Design review: an antibody Fv against a Burkholderiaceae helix-turn-helix transcriptional regulator

Target sequence: MEPLSTWKDISARLKKVAQRYKETHEKTDVDLAAEIGVERGNLNHWLNGRRIPKVTEFVALCQLLGVDAADIIQPCSRGLDTDLHADALALRIARLSRDSVRKLEEFLIDQEKLSQISAAQNLDNDRRKKRA

Starting Fv: VH: EVQLQESGPSLVKPSQTLSLTCSVTGDSVSSRGWSWIRKFPGNKLEYMGYIIFGGLSDYHPSLKSRISITRDTSKNQYYLQLNSVTTEDTATYYCARQGYDYWGQGTSVTVSS VL: DIVLTQSPATLSVTPGDSVSLSCRASQSIEDELHWYQQKSHESPRLLIKYASTLESGIPSRFSGSGSGTDFTLSINSVETEDFGMYFCQQVYDSDTTFGGGTKLEIK

Backbone model:
Amino acid sequence: MEPLSTWKDISARLKKVAQRYKETHEKTDVDLAAEIGVERGNLNHWLNGRRIPKVTEFVALCQLLGVDAADIIQPCSRGLDTDLHADALALRIARLSRDSVRKLEEFLIDQEKLSQISAAQNLDNDRRKKRA
Amino acid sequence: EVQLQESGPSLVKPSQTLSLTCSVTGDSVSSRGWSWIRKFPGNKLEYMGYIIFGGLSDYHPSLKSRISITRDTSKNQYYLQLNSVTTEDTATYYCARQGYDYWGQGTSVTVSS
Amino acid sequence: DIVLTQSPATLSVTPGDSVSLSCRASQSIEDELHWYQQKSHESPRLLIKYASTLESGIPSRFSGSGSGTDFTLSINSVETEDFGMYFCQQVYDSDTTFGGGTKLEIK
Repeated sequence: MEPLSTWKDISARLKKVAQRYKETHEKTDVDLAAEIGVERGNLNHWLNGRRIPKVTEFVALCQLLGVDAADIIQPCSRGLDTDLHADALALRIARLSRDSVRKLEEFLIDQEKLSQISAAQNLDNDRRKKRA
Repeated sequence: EVQLQESGPSLVKPSQTLSLTCSVTGDSVSSRGWSWIRKFPGNKLEYMGYIIFGGLSDYHPSLKSRISITRDTSKNQYYLQLNSVTTEDTATYYCARQGYDYWGQGTSVTVSS
Repeated sequence: DIVLTQSPATLSVTPGDSVSLSCRASQSIEDELHWYQQKSHESPRLLIKYASTLESGIPSRFSGSGSGTDFTLSINSVETEDFGMYFCQQVYDSDTTFGGGTKLEIK
């Protein structure tokens, strides 16, 4: 089972995708911030991992960059049905407040602790097949 | 040249919904972020919320329960709805482009019985 | 919310004087502060962005300085068209806030 992404991991993926978008479209950070509809300083802080955007800002950025928000949050191997579930999950997460996102992270940490207590073999096998 | 123009009622009764329109020319409402800001008597400016890429909106927490910001890309307009107004909502309302380089002229709204 | 405190509330000067207007933030906002002029019955006009960058079309007699919590708008040799209200705005937080303003008036 892959470890859950931190904001450092998520912001690094965003930065990589944003850099490719800017190079492909011959745009600057100023251009990108204007297209999203946010302040240049806010975009810079998000891409360098210094601040977490509002969920609406995160979703808007992913949509503009043409990337799946679920892949940015937690990349994993995909089966045929995973695209529909990933899009639905990303949309549901995008509607959460910062407090709710933090509570979700705490819940996931607790579930990882439970999964690390022995006898996780069945879950491990199932997740490996879906990740492939 | 980018121009913004607010329109809507100048008088609204308490408990009603304030509805304002911002008409944008010289730019596309879908290609940028757009904000609503109001100025109270006594010169206090207050940010209310914005609409950004993809038609997504976000609001100042103090207004979140009663505000809605939407857009119509075919008319190149965006809108403010403020529910359950009181006399404390009496202000001049401005629309502005994100980056705050272009503002509308402002529209004066009085909330009075 | 981040509180911006502008001082003085009113500044009375004669055309030709040089002036400085202060804006102080309740926490560090780095350089993420804008300055505006607003004359009677007009919308705000952006003068300075990110503490010190002069907006296109704004006269060079306007300048901005500062970082962290203390910011200054300077007007070198005030002209008659400069009288009016001046506001600062922090854009450090997505929930942006404005200062209470400084009125620049003729002495």

The prefixes H: and L: mark the binder's heavy and light chains, and unprefixed residues belong to the target. Numbering runs sequentially along each chain and follows no antibody scheme. None of these binders has been made or assayed, so structures and outcomes alike are computed.

The site spans several helices and their adjoining loops. From CDR-H2, H:I52, H:F53 and H:L56 cover a largely nonpolar patch around I36, V59, A60 and L64, while H:Y50 and H:D58 hydrogen-bond to E57 and T56, respectively. H:Q98 in CDR-H3 lies along G37 to E39. The light chain faces more polar ground: L:H34 and L:Y50 hydrogen-bond to E39, L:E32 pairs with R51, and L:D95 pairs with K54. Each mutant is built on and compared with the reference, the best design so far, which is initially the starting Fv.

1. With G to H at position H:54, E to N at L:30 and Y to R at L:92, predicted affinity decreases sharply relative to the reference. The mutant cannot be placed reliably, so only the old contacts offer clues. L:Y92 lies against R51, and an arginine there may repel it. The other two positions only graze Q63 and H45, but their contribution cannot be excluded.

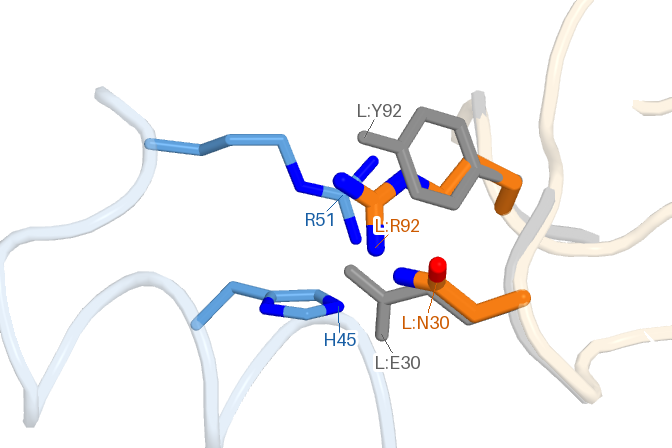
Y to R at L:92 and E to N at L:30 are overlaid on the reference pose near H45 and R51, with old side chains gray, new ones orange and target residues blue. Only one of the repeated predictions is pictured each time, with dashes for its possible hydrogen bonds; a bond that most other predictions lack is treated as absent in the text.

2. Computationally, the binder carrying G to L at position H:54, S to A at H:57 and E to D at L:32 binds far less favorably than the reference. No dependable pose emerges. In the reference, L:E32 of CDR-L1 reaches both H45 and R51. Aspartate keeps the charge but is one methylene shorter and may fall short, although the two CDR-H2 substitutions could also be responsible.

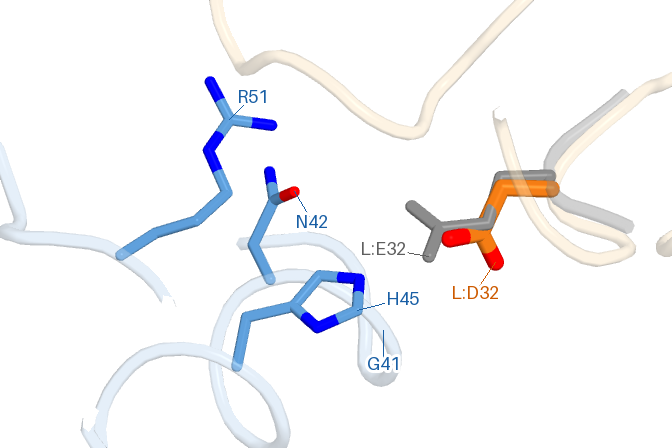
E to D at L:32 is shown with G41, N42, H45 and R51.

3. The substitutions are L to V at position H:56, Y to Q at H:59 and V to Y at L:91, and the prediction is weakened binding. The shorter H:V56 touches T56 and A60 but misses V59. H:59 stays marginal, and L:91 still rests on E39. Elsewhere H:F53 leaves A60, L:S94 leaves K54 and L:E32 loses its salt bridge to R51, suggesting a looser fit across both chains.

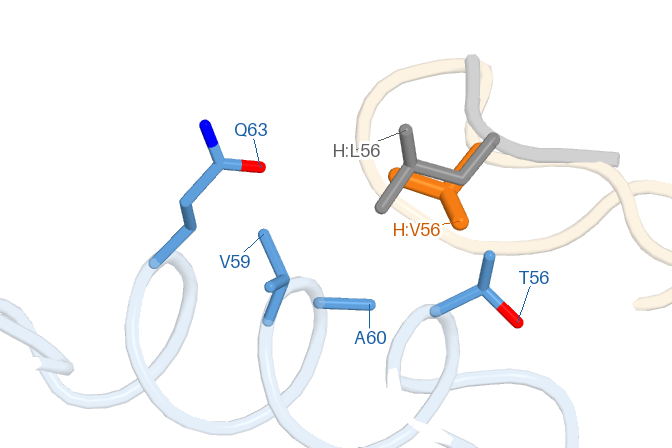
L to V at H:56 is shown with T56, V59, A60 and Q63.

4. With Y to N at position H:50, I to W at H:52 and G to N at H:99, predicted affinity falls far below that of the reference. The mutant's placement is uncertain. H:Y50 and H:I52 both sit against E57 in the reference. Asparagine may be too short to keep the tyrosine's hydrogen bond, and tryptophan too bulky for the space among G37, E57 and A60.

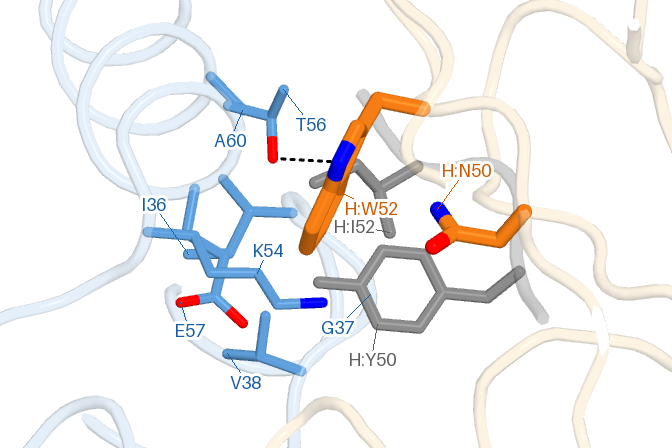
I to W at H:52 and Y to N at H:50 appear with G37, T56, E57 and A60.

5. Computationally, the binder carrying I to M at position H:52, L to G at H:56 and E to D at L:32 binds much less favorably than the reference. The new contacts are unresolved. Glycine has no side chain to cover V59 and A60, methionine is more flexible than isoleucine, and the acid facing R51 is again shortened. Any of these could contribute.

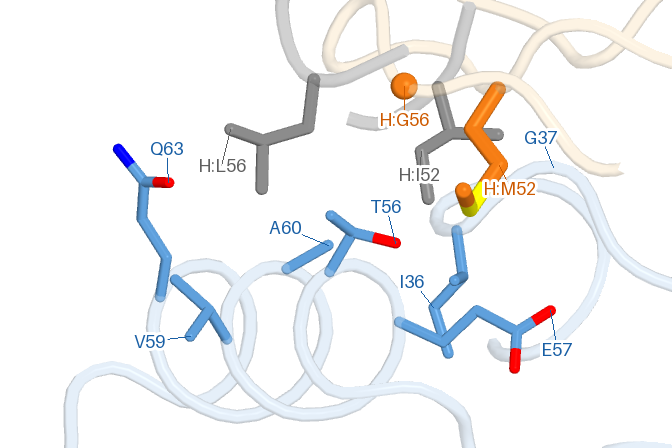
I to M at H:52 and L to G at H:56 appear with G37, E57, V59 and A60.

6. The substitutions are H to A at position L:34, Y to E at L:92 and S to E at L:94, and predicted binding weakens. L:E92 forms a salt bridge with R51, but L:E32 loses its own, and E39 loses its hydrogen bonds to L:34 and L:Y50. L:E94 hydrogen-bonds to W46 while bringing negative charge close to E57, the serine's former partner. These costs appear to outweigh the new contacts.

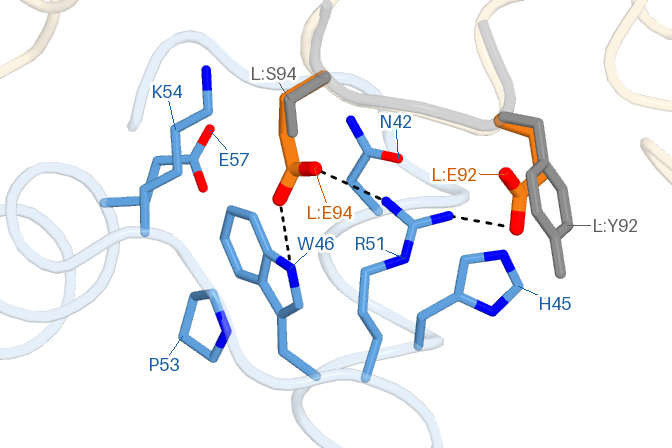
S to E at L:94 and Y to E at L:92 appear with W46, R51, K54 and E57, with the old binder overlaid on the new pose.

7. With F to Y at position H:53 and E to Q at L:55, predicted affinity increases greatly, and this mutant becomes the reference. H:Y53 keeps the backbone hydrogen bond to I36 and the packing against I36, A60, Q63 and L64. Nearby, H:Y50 gains a hydrogen bond to T56. L:55 has no persistent target contact before or after. The contacts hardly explain so large a gain, and neither substitution can be credited alone.

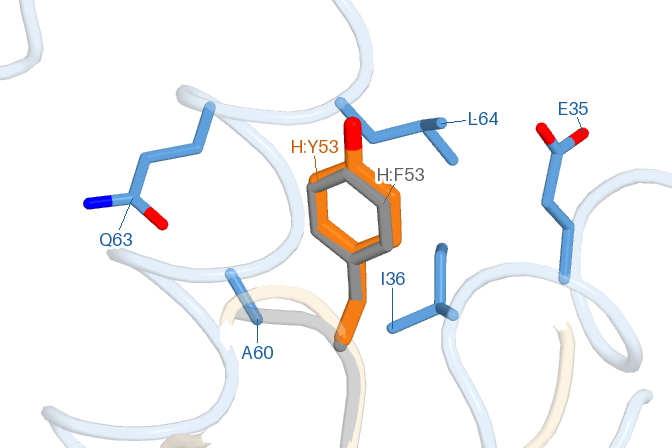
F to Y at H:53 is shown with I36, A60, Q63 and L64.

8. Computationally, the binder carrying G to S at position H:33, Y to L at L:92 and S to G at L:94 binds far less favorably than the reference. H:S33 hydrogen-bonds to the backbone of I36 and G37, but its neighbors rearrange, with H:Y50 no longer packed against E57 nor H:I52 against G37. L:L92 holds R51 but drops a backbone hydrogen bond to N42, and L:G94 gives up the bond to E57. Poorer contact around E57 is a plausible cause.

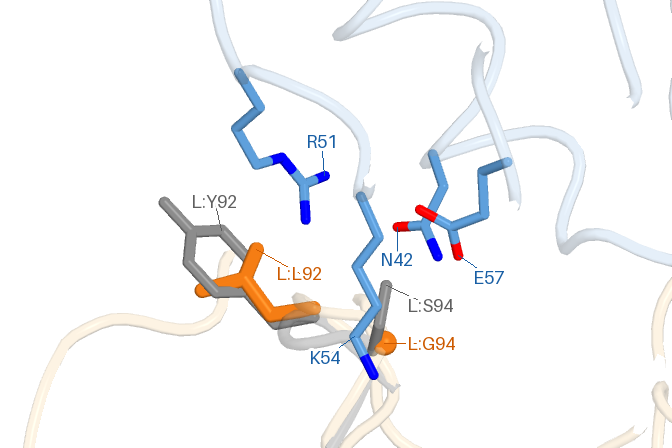
Y to L at L:92 and S to G at L:94 appear with N42, R51, K54 and E57, with the old binder overlaid on the new pose.

9. The substitutions are L to A at position H:56, S to G at H:57 and Y to I at H:100, and the prediction is much weaker binding. The modelled complex is unreliable. Alanine probably covers less of V59 and A60, and an adjacent glycine may loosen CDR-H2. H:Y100 only brushes E39 in the reference, so its role is unclear.

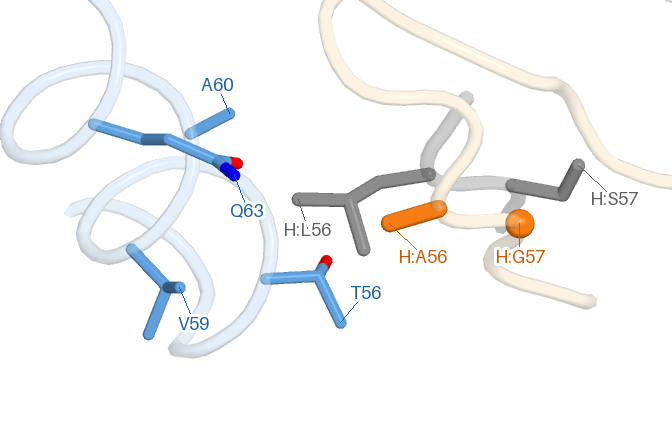
L to A at H:56 and S to G at H:57 appear with T56, V59, A60 and Q63.

10. With Y to R at position H:50, L to P at H:56 and D to E at H:58, predicted affinity drops steeply relative to the reference. Salt bridges form from H:R50 to E57 and from H:E58 to K54. However, the aromatic packing against E57 disappears, and proline touches T56 instead of V59 and A60. Charge pairing seems a poor trade for that packing, perhaps because charged groups are costly to remove from water.

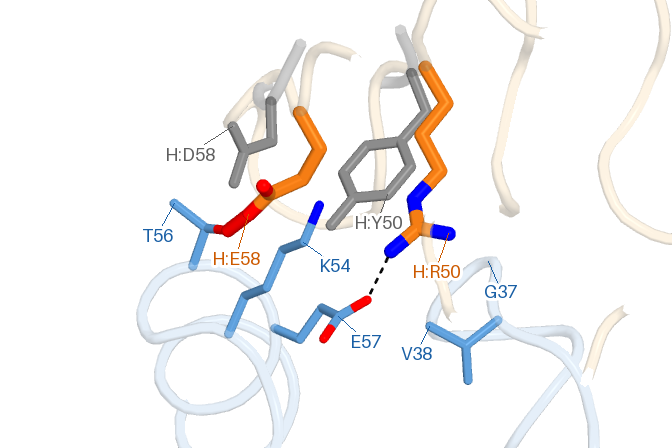
D to E at H:58 and Y to R at H:50 appear with K54, T56 and E57.

11. Computationally, the binder carrying V to I at position H:29, Q to N at H:98 and D to N at L:31 binds more favorably than the reference and replaces it. H:N98 lies against G37 and hydrogen-bonds to its backbone, just as the glutamine does. Neither H:29 nor L:31 contacts the target consistently, but L:E30 gains a salt bridge with R51. The benefit may be indirect, through loop positioning, and belongs to the substitutions as a set.

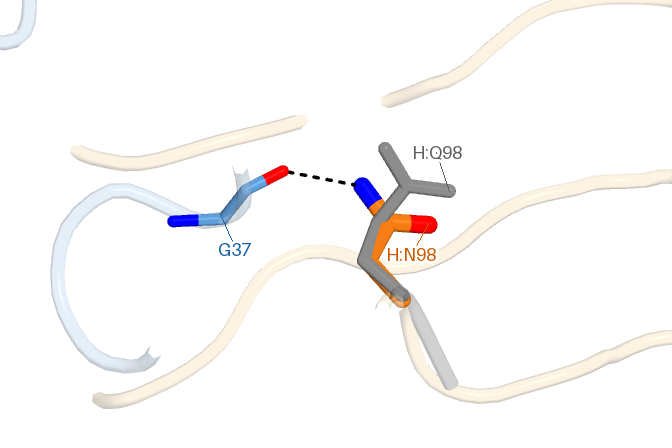
Q to N at H:98 is shown with G37.

12. The substitutions are G to P at position H:33, G to R at H:99 and Y to L at L:50, and predicted binding weakens greatly. No trustworthy pose is available. In the reference, L:Y50 of CDR-L2 hydrogen-bonds to E39 and the backbone of R40 and G41, which a leucine side chain cannot do. Replacing the two glycines may also crowd the interface or distort their loops.

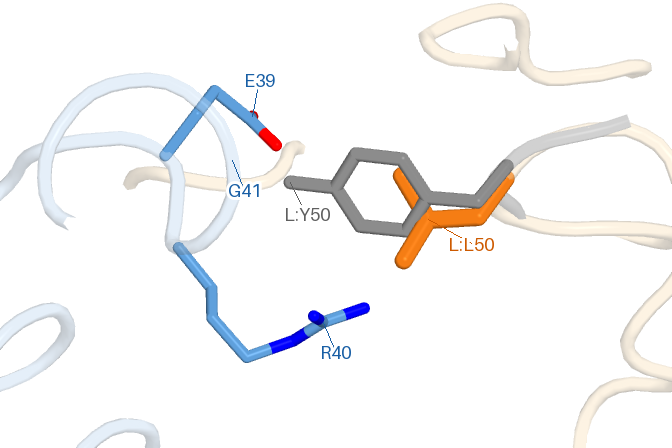
Y to L at L:50 is overlaid on the reference pose near E39, R40 and G41.

13. With G to V at position H:33, Y to F at H:53 and Y to V at L:92, predicted affinity is far lower than that of the reference. The binding geometry is unresolved. Phenylalanine at H:53 docks in the starting Fv, so the reversion alone is an unlikely explanation. Valine may crowd G37 from H:33 or cover R51 poorly from L:92.

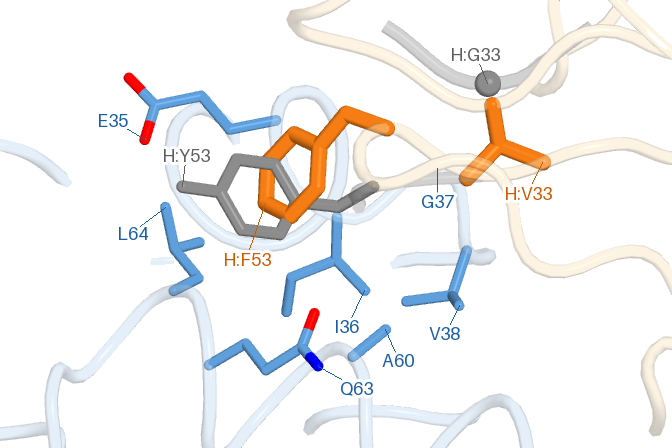
Y to F at H:53 and G to V at H:33 are overlaid on the reference pose near I36, G37, A60, Q63 and L64.

14. Computationally, the binder carrying G to I at position H:54, D to N at H:58 and Y to W at H:100 binds much less favorably than the reference. H:I54 adds packing against V59, A60 and Q63, and H:W100 hydrogen-bonds to E39. However, neutral H:N58 forfeits the salt bridge to K54, H:Y50 loses its bond to T56, and H:I52 moves off G37. The added contacts seem to come at the expense of more useful ones.

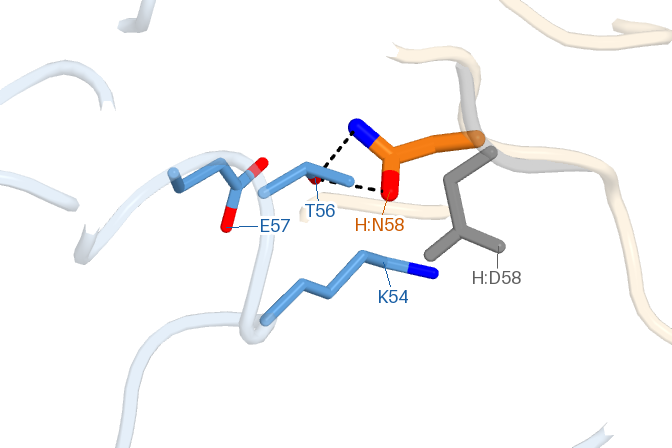
D to N at H:58 appears with K54, T56 and E57, with the old binder overlaid on the new pose.

15. The substitutions are Y to F at position H:50, Y to L at H:53 and L to F at H:56, and the prediction is greatly weakened binding. H:F50 still rests on E57 but lacks the hydroxyl to bond with it or T56. H:L53 keeps the backbone bond to I36 yet misses Q63, while H:F56 covers T56, V59 and A60. L:E30 also loses its salt bridge. Nonpolar coverage alone appears insufficient here.

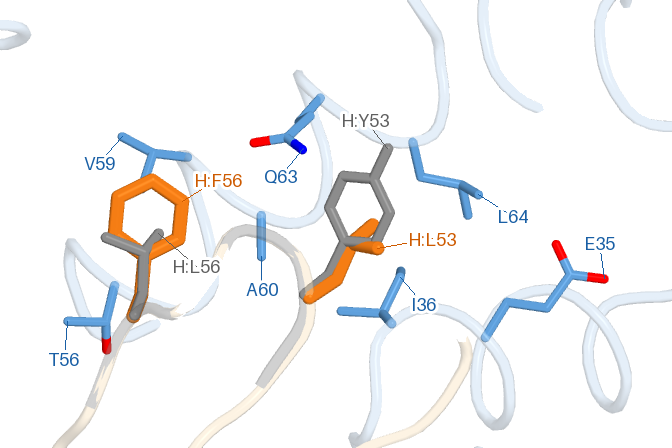
Y to L at H:53 and L to F at H:56 appear with I36, V59, A60 and Q63, with the old binder overlaid on the new pose.

16. With G to Y at position H:33 and D to N at H:58, predicted affinity decreases sharply relative to the reference. The mutant has no reliable placement. Tyrosine probably needs more room than H:33 has beside A34 and G37, and asparagine again removes a charge that pairs with K54.

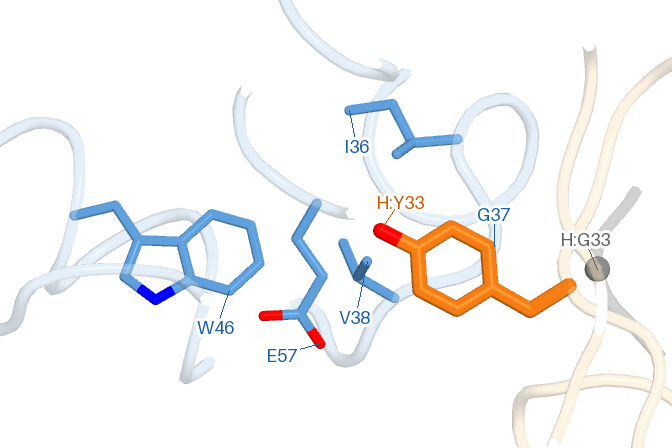
G to Y at H:33 is overlaid on the reference pose near I36, G37, V38, W46 and E57.

The best design is mutant 11, which has a confidently modelled interface and is predicted to bind far better than the starting Fv. It carries F to Y at H:53 and E to Q at L:55 from mutant 7, plus V to I at H:29, Q to N at H:98 and D to N at L:31.

Final Fv: VH: EVQLQESGPSLVKPSQTLSLTCSVTGDSISSRGWSWIRKFPGNKLEYMGYIIYGGLSDYHPSLKSRISITRDTSKNQYYLQLNSVTTEDTATYYCARNGYDYWGQGTSVTVSS VL: DIVLTQSPATLSVTPGDSVSLSCRASQSIENELHWYQQKSHESPRLLIKYASTLQSGIPSRFSGSGSGTDFTLSINSVETEDFGMYFCQQVYDSDTTFGGGTKLEIK

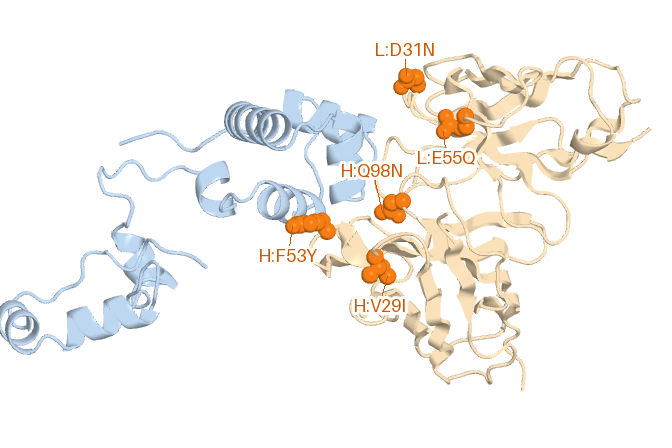
The final complex is shown with the target pale blue, the binder pale orange and side chains that differ from the start as orange spheres.

On the heavy chain, the predictions favor tyrosine at H:53 over I36, A60, Q63 and L64, flanked by medium aliphatic side chains at H:52 and H:56. They also favor a tyrosine at H:50 for T56 and E57, aspartate at H:58 for K54, and an amide at H:98 by G37. On the light chain, the favored interface sets glutamates at L:30 and L:32 and tyrosine at L:92 against R51. L:H34 and L:Y50 supply hydrogen bonds to E39, the small L:S94 supplies one to E57, and L:D95 pairs with K54.

The predictions argue against replacing the glycines at H:33, H:54 and H:99, shortening L:E32 or H:L56, placing an acid beside E57, or trading packing for salt bridges. Because every mutant combines substitutions, these preferences remain inferences. Both predicted gains come from conservative substitutions that preserve the existing contacts.